Designing a minibinder against an integron gene cassette protein

Target sequence: MQDVDQLPPVKQGLWFFAGVTTCHVHIVRHHTLYGTGDADDPPELARDREVECYYIRFDKPHTPVPWQDGGAALSLREAVFLAERRLGPVVCWAD

Starting binder sequence: PIKVEKRKSKKGKTYILVEVENIFGNLVIFKLEEEEIKSMSKEEAEELMLSPYHEVMTLSEEQKDEIYDLVKEKVNQ

Computed backbone of the complex, before any changes:
């Protein structure tokens, strides 16, 4: 995920931890959907896929890392849907 | 359609691999471990399928119900 965090977001917004603390969410376009990399997982889940995809990156208070993993999607519309479902009830998107 | 397949991992764990087309028309693939499913209620199994990591949040309630039934059937084979 470090290479994803070095890329500019294609969409960014605000979400509200515990309904009150303003936090950030980014959607980042990428060319690799990373698999689990776990040899004990099925190959369909373990392997990287070279496909246009969209990573959801968000912050929250009191974590040791700047960005948390919000998952990935194969389209921007789907990534927006997932981000709102995970970080809602309110996500305020900038342009 | 929903595709379910019982498999064994390299470490000998039995799991059910599920493939289903989500509400956006994209293929979602995830696994459910047999030992976990055998001890779960339907509600608990549905919560496992709601993991953000598996994108199951993009499935309809009808799809989740059907997946549960197929997976339980497969576990009992």
């Amino acid at each position: 995920m470090q290479d994803v965090d070095q890329l500019p977001p294609v969409k960014q917004g605000l979400w509200f931890f515990a309904g009150v603390t303003t936090c950030h969410v980014h959607i980042v376009r990428h060319h690799t959907l990373y698999g689990t990399g776990d040899a004990d997982d099925p190959p369909e889940l373990a392997r990287d896929r070279e496909v246009e995809c969209y990573y959801i990156r968000f912050d929250k208070p009191h974590t040791p890392v700047p960005w948390q993993d919000g998952g990935a999607a194969l389209s921007l519309r789907e990534a927006v849907f997932l981000a709102e479902r995970r970080l809602g009830p309110v996500v305020c998107w900038a342009d | 359609p929903i595709k379910v397949e019982k498999r064994k991992s390299k470490k000998g764990k039995t799991y059910i691999l599920v493939e289903v087309e989500n509400i956006f028309g994209n293929l979602v693939i995830f696994k459910l471990e047999e030992e976990e499913i055998k001890s779960m209620s339907k509600e608990e199994a549905e919560e496992l399928m709601l993991s953000p990591y598996h994108e199951v949040m993009t499935l309809s309630e009808e799809q989740k119900d059907e997946i549960y039934d197929l997976v339980k059937e497969k576990v009992n084979q």

All structures and binding effects described here are computed, not measured.

The binder's Tyr53, in a loop, only grazes target Asp69. Is Y53H predicted to favour or disfavour binding?

Result: It does neither, in the prediction, so the starting design remains the running best. His53 makes no lasting contact, although neighbouring His54 now meets target Gly71. The tyrosine probably contributes little to this interface.

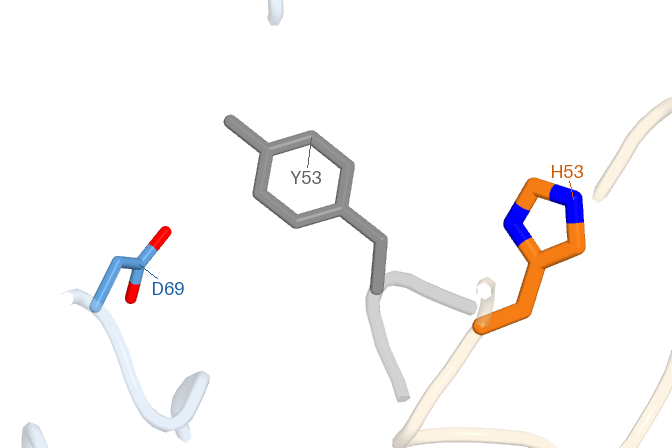
Y53H near target Asp69, with the old side chain gray, the new one orange and target residues blue. Only one of the repeated predictions is pictured each time, with dashes for its possible hydrogen bonds; only those that persist from model to model count as bonds in the text.

Binder Lys11 touches target Asp40 and forms a backbone hydrogen bond with it, while binder Phe24 lies against target Arg77, Glu78 and Phe81. Does K11V+F24R push the predicted affinity up or down?

Result: Down. Val11 keeps the Asp40 contacts, but the binder repositions, and Arg24 rests on target Ser75, close to the positive Arg77. Lost aromatic packing and charge repulsion are plausible causes, though neither replacement is tested alone.

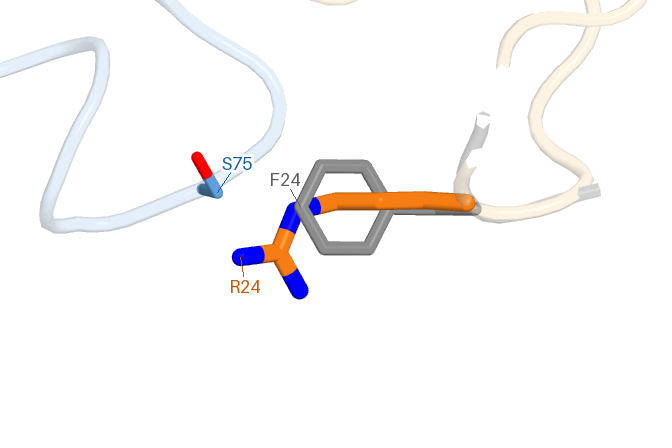
F24R near target Ser75, with the old binder overlaid on the new pose.

Binder Arg7 forms a salt bridge with target Glu44. Binder Lys31 forms one with target Asp41 and leans on Pro42 and Leu45. How would you characterise the impact of R7Y+K31N on the modelled bound state?

Result: It is greatly destabilised. Tyr7 touches target Pro42, and Asn31 hydrogen-bonds to Asp41 and still reaches Leu45, but both salt bridges vanish. This acidic stretch of the target appears to prefer positive partners.

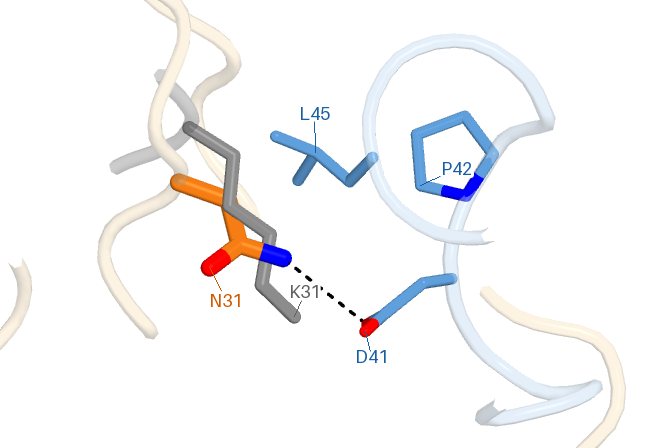
K31N beside target Asp41, Pro42 and Leu45.

Binder Met57 sits in a helix against target Leu82 and Arg85, and binder Lys31 contacts target Asp41, Pro42 and Leu45. Would K31R+M57Y favour or disfavour binding?

Result: It is predicted to disfavour binding. Arg31 keeps the salt bridge but leaves Pro42, and Tyr57 touches Arg85 but leaves Leu82. With the charge preserved, poorer nonpolar fit at either site may be responsible.

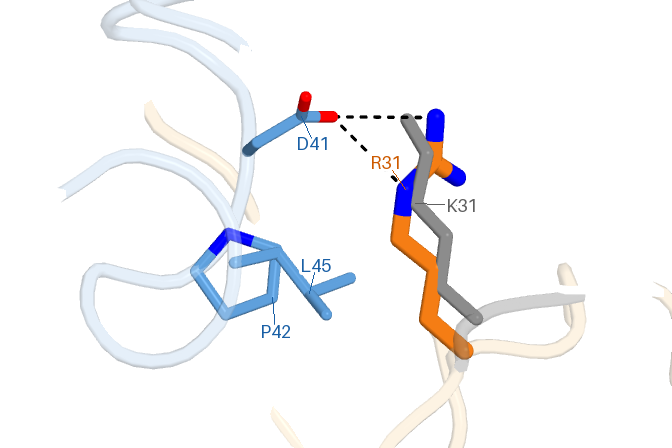
K31R beside target Asp41, Pro42 and Leu45.

On the binder, Lys11 contacts target Asp40, Phe30 brushes target Leu45, and Met57 rests on target Leu82 and Arg85. Which way does K11E+F30W+M57L push the computed affinity?

Result: Down. Glu11 retains the backbone hydrogen bond but brings a negative charge close to Asp40. Trp30 still only brushes Leu45, and Leu57 merely skims the target helix. Repulsion and looser packing could both contribute.

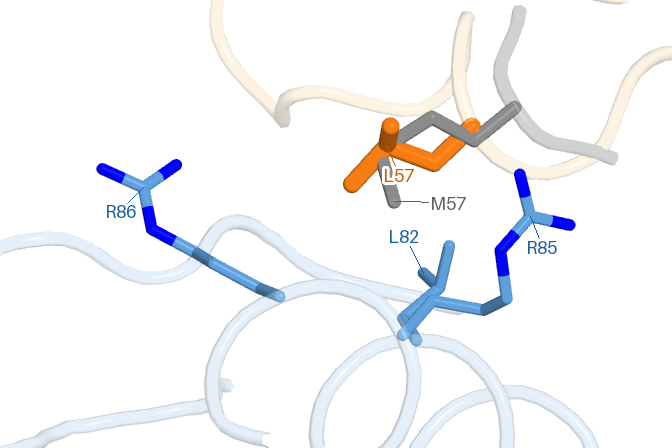
M57L, within the triple mutant, near target Leu82, Arg85 and Arg86.

Now M57L is made alone, changing the binder side chain that meets target Leu82 and Arg85. What is its impact on the modelled bound state?

Result: The bound state is essentially unaltered. Leu57 holds Leu82, and binder His54 gains a hydrogen bond to target Arg86. Leucine seems an adequate substitute, which suggests that the previous loss involves K11E or F30W.

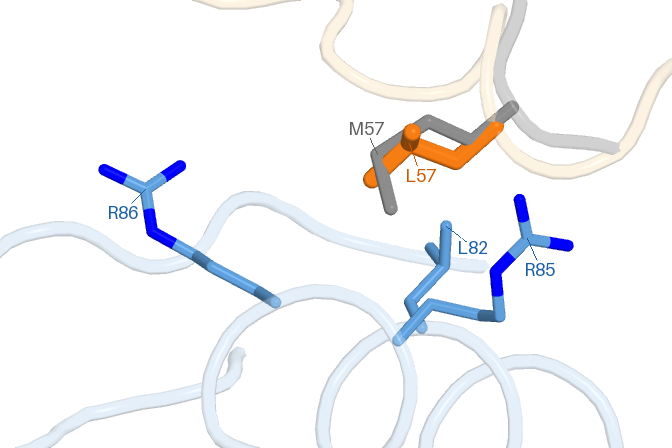
M57L alone, near target Leu82, Arg85 and Arg86.

Binder Glu55, in a helix, lies near the similarly charged target Glu78. Is E55F expected to favour or disfavour binding?

Result: It does neither, by the prediction. The like-charge pairing disappears, but Phe55 finds no stable partner. Removing the acid in this way is apparently not enough to help.

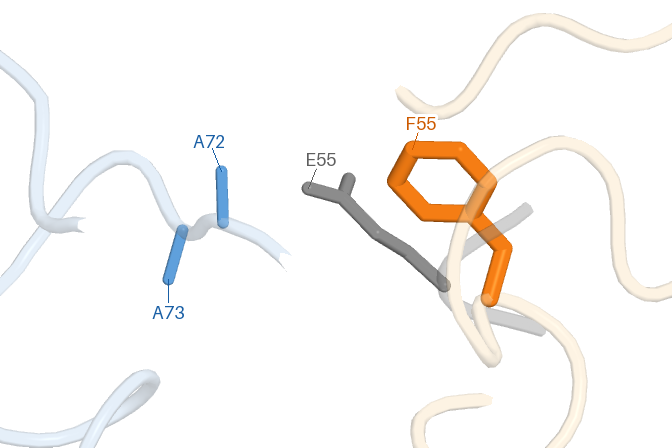
E55F near target Ala72 and Ala73.

Binder Leu17 touches target Pro42, binder Ile29 touches target Glu44 and Leu45, and binder Thr58 touches target Phe81 and Leu82. In your opinion, does L17M+I29M+T58L move the predicted affinity up or down?

Result: Neither direction, it seems. Met17 extends to Glu44 and Leu45 and Leu58 adds target Glu78, while Met29 gives up Leu45 and binder Met57 loses target Arg85. The gains and losses may cancel.

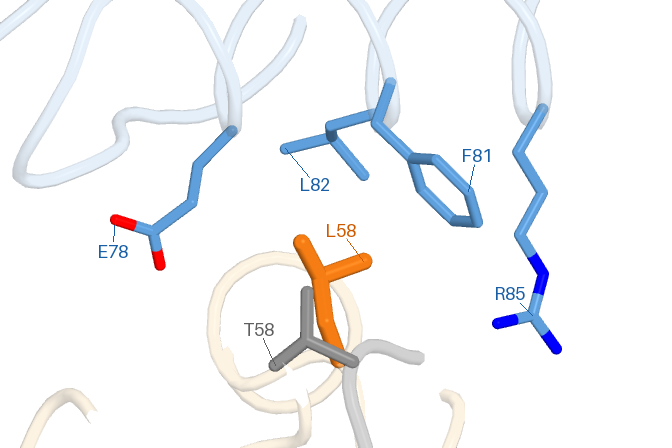
T58L beside target Glu78, Phe81, Leu82 and Arg85.

Binder His54, at the start of a helix, has no persistent target contact, while Met57 lies on target Leu82 and Arg85. How does H54P+M57L affect the modelled bound state?

Result: It is stabilised, and this mutant becomes the running best. Pro54 nestles against target Gly70 and Gly71, Leu57 spans target Leu82, Arg85 and Arg86, and binder Glu55 hydrogen-bonds to the backbone of target Ala72. Since M57L alone changes little, the gain probably comes from the proline or the combination. Proline often suits a helix's first turn, and glycines allow its ring a close approach.

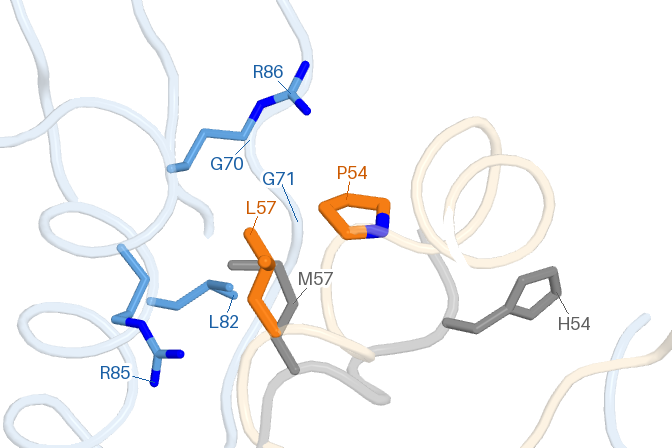
H54P+M57L with target Gly70, Gly71, Leu82, Arg85 and Arg86.

In the running best, binder Ile23 touches target Phe81, and binder Glu55 bonds to the backbone of target Ala72. Does I23F+E55W favour or disfavour binding?

Result: It is predicted to disfavour binding. Phe23 fails to hold Phe81, and Trp55 loses the hydrogen bond and only grazes target Leu82. Neither larger ring appears to make up for the contact it removes.

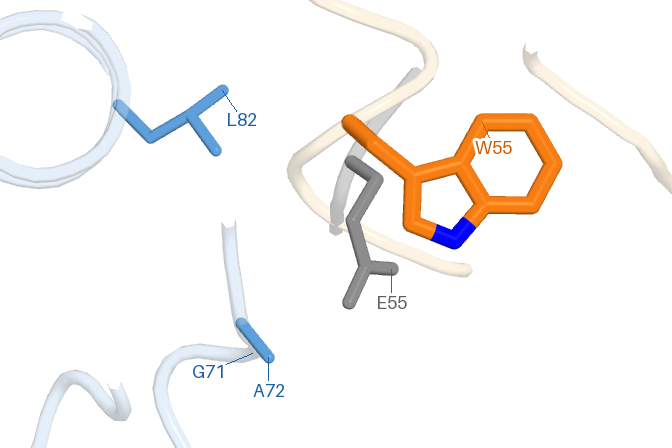
E55W near target Gly71, Ala72 and Leu82.

Binder Lys11 contacts target Asp40, binder Tyr15 rests on target Pro42, and binder Phe24 covers target Arg77, Glu78 and Phe81. Does K11Q+Y15D+F24R send the computed affinity up or down?

Result: Sharply down. The binder cannot be placed reliably, so there are no new contacts to interpret. Swapping aromatic rings for charges in separate parts of the interface may simply remove too much packing.

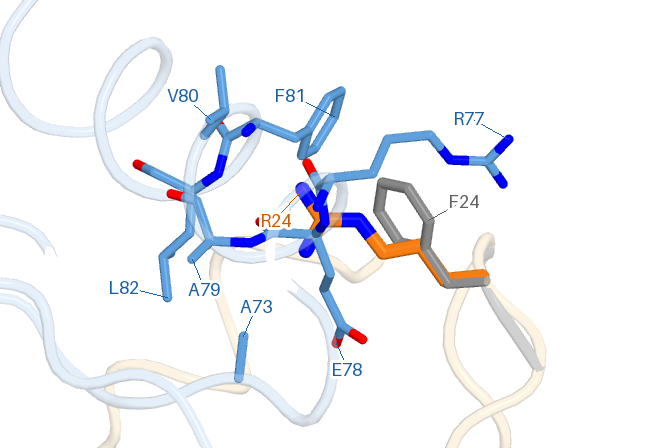
F24R overlaid on the earlier design's pose, near target Arg77, Glu78 and Phe81.

Binder Asn22 hydrogen-bonds to target Glu78, beside the contacts of binder Phe24 with target Arg77, Glu78 and Phe81. How would you describe the impact of N22D+F24L on the modelled bound state?

Result: It is strongly destabilised. The binder settles differently, neither new residue holds the target, and binder Asn26 also loses its hydrogen bond to Glu78. Aspartate lacks asparagine's side-chain hydrogen-bond donor and would repel Glu78, while leucine may be too small to replace the ring.

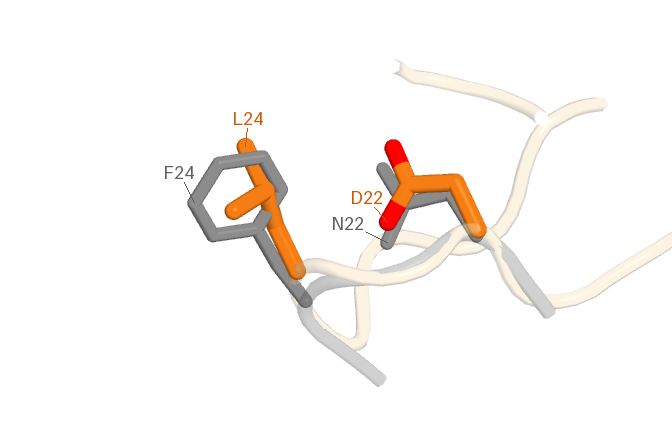
N22D+F24L, with the old binder overlaid on the new pose and no target residue near enough to draw.

Binder Ser9 hydrogen-bonds to target Asp40, binder Tyr53 skims target Leu45, and binder Leu57 meets target Leu82, Arg85 and Arg86. Would S9T+Y53F+L57F favour or disfavour binding?

Result: It is predicted to disfavour binding heavily. Thr9 touches Asp40 without hydrogen-bonding, and the backbone bonds from binder Lys10 and Lys11 to Asp40 go too. Phe53 stays clear of the target, and Phe57 keeps only Leu82. A branched side chain may disturb the loop around Asp40, but the ring at 57 could share the blame.

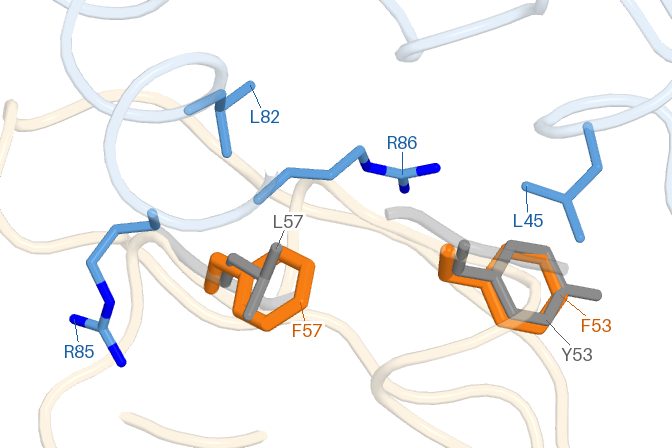
Y53F+L57F near target Leu45, Leu82, Arg85 and Arg86.

Binder Glu55 is hydrogen-bonded to the backbone of target Ala72. Does E55R push the predicted affinity up or down?

Result: Up, and E55R joins H54P+M57L in the running best. Arg55 lies along target Leu74 and forms a salt bridge with target Glu78, and binder Asn26 gains a hydrogen bond to target Ser75. The gain comes despite binder Pro54 leaving the target glycines. Arginine probably succeeds by supplying a complementary charge, which phenylalanine and tryptophan cannot.

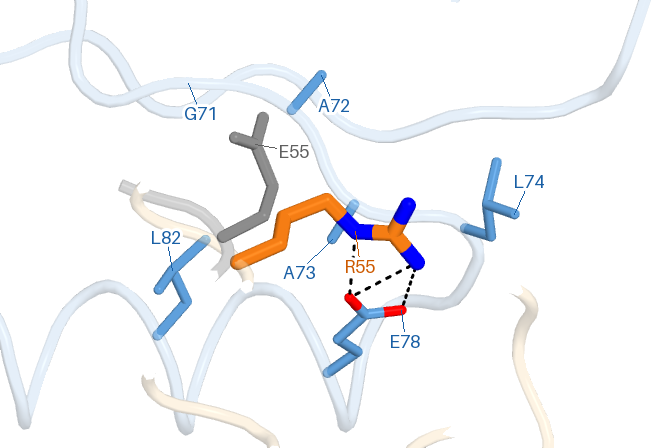
E55R with target Ala72, Leu74 and Glu78.

Binder Leu50 makes no regular contact with the target, whereas Leu57 sits on target Leu82 and Arg85. What does L50I+L57T do to the modelled bound state?

Result: It destabilises it severely. The binder moves, Ile50 remains out of contact, and Thr57 only brushes the target helix. Threonine is probably too short and polar to cover Leu82, though Ile50 might also disturb the binder's own helix.

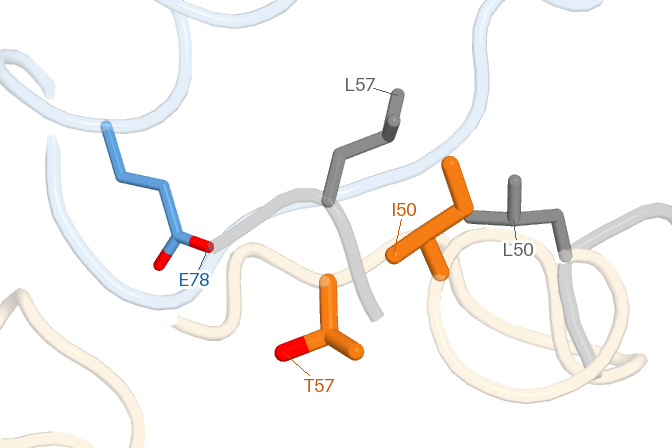
L50I+L57T near target Glu78, with the old binder overlaid on the new pose.

Binder Leu27 lightly touches target Leu74, binder Tyr53 skims target Leu45, and binder Pro52 now has no consistent target contact. Is L27E+P52K+Y53H expected to favour or disfavour binding?

Result: It favours binding in the prediction, and all three replacements enter the running best. Glu27 forms a salt bridge with target Arg49, while Lys52 and His53 do not engage the target. The new charge pair is the likeliest explanation, although L27E is never tested alone.

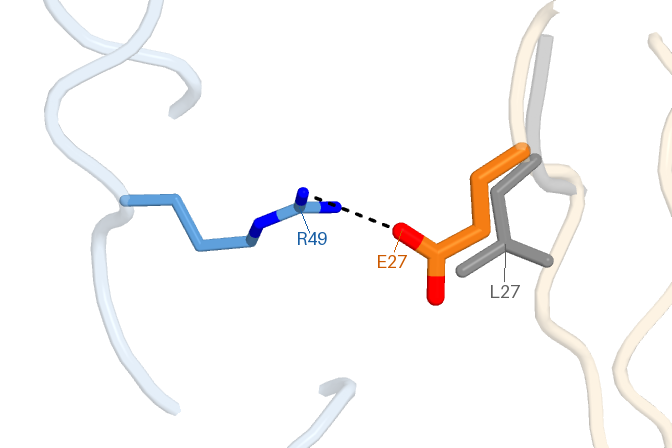
L27E beside target Arg49.

The best design overall carries L27E+P52K+Y53H+H54P+E55R+M57L. It has a confidently modelled interface and is predicted to bind far better than the starting design.

Final binder sequence: PIKVEKRKSKKGKTYILVEVENIFGNEVIFKLEEEEIKSMSKEEAEELMLSKHPRVLTLSEEQKDEIYDLVKEKVNQ

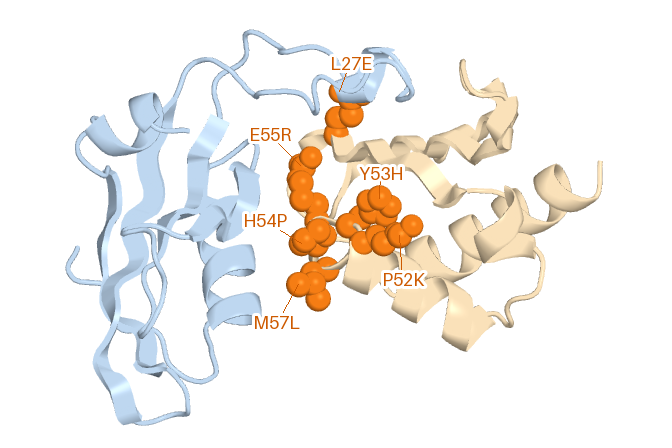
The whole final complex, with the target pale blue, the binder pale orange and the side chains that differ from the start as orange spheres.

The predictions favour a binder that complements the target's charges while preserving close packing. Along the acidic stretch, that means binder Arg7 and Lys31 opposite target Glu44 and Asp41, with Ser9 and the backbone of residues 10 and 11 holding target Asp40. Binder Tyr15, Leu17 and Ile29 supply nonpolar cover around target Pro42, Glu44 and Leu45, and an acid at binder position 27 pairs with target Arg49.

At the target helix, the predictions favour hydrogen-bond donors at binder positions 22 and 26 and arginine at 55, all directed at target Glu78. Binder Ile23, Phe24 and Thr58 cover target Phe81, leucine or methionine at 57 suits target Leu82, and proline at 54 appears useful. Judging mostly from combined replacements, they disfavour acids facing target Asp40 or Glu78, removal of the salt bridges, loss of the rings at binder positions 15 and 24, and aromatic or short polar side chains at 57.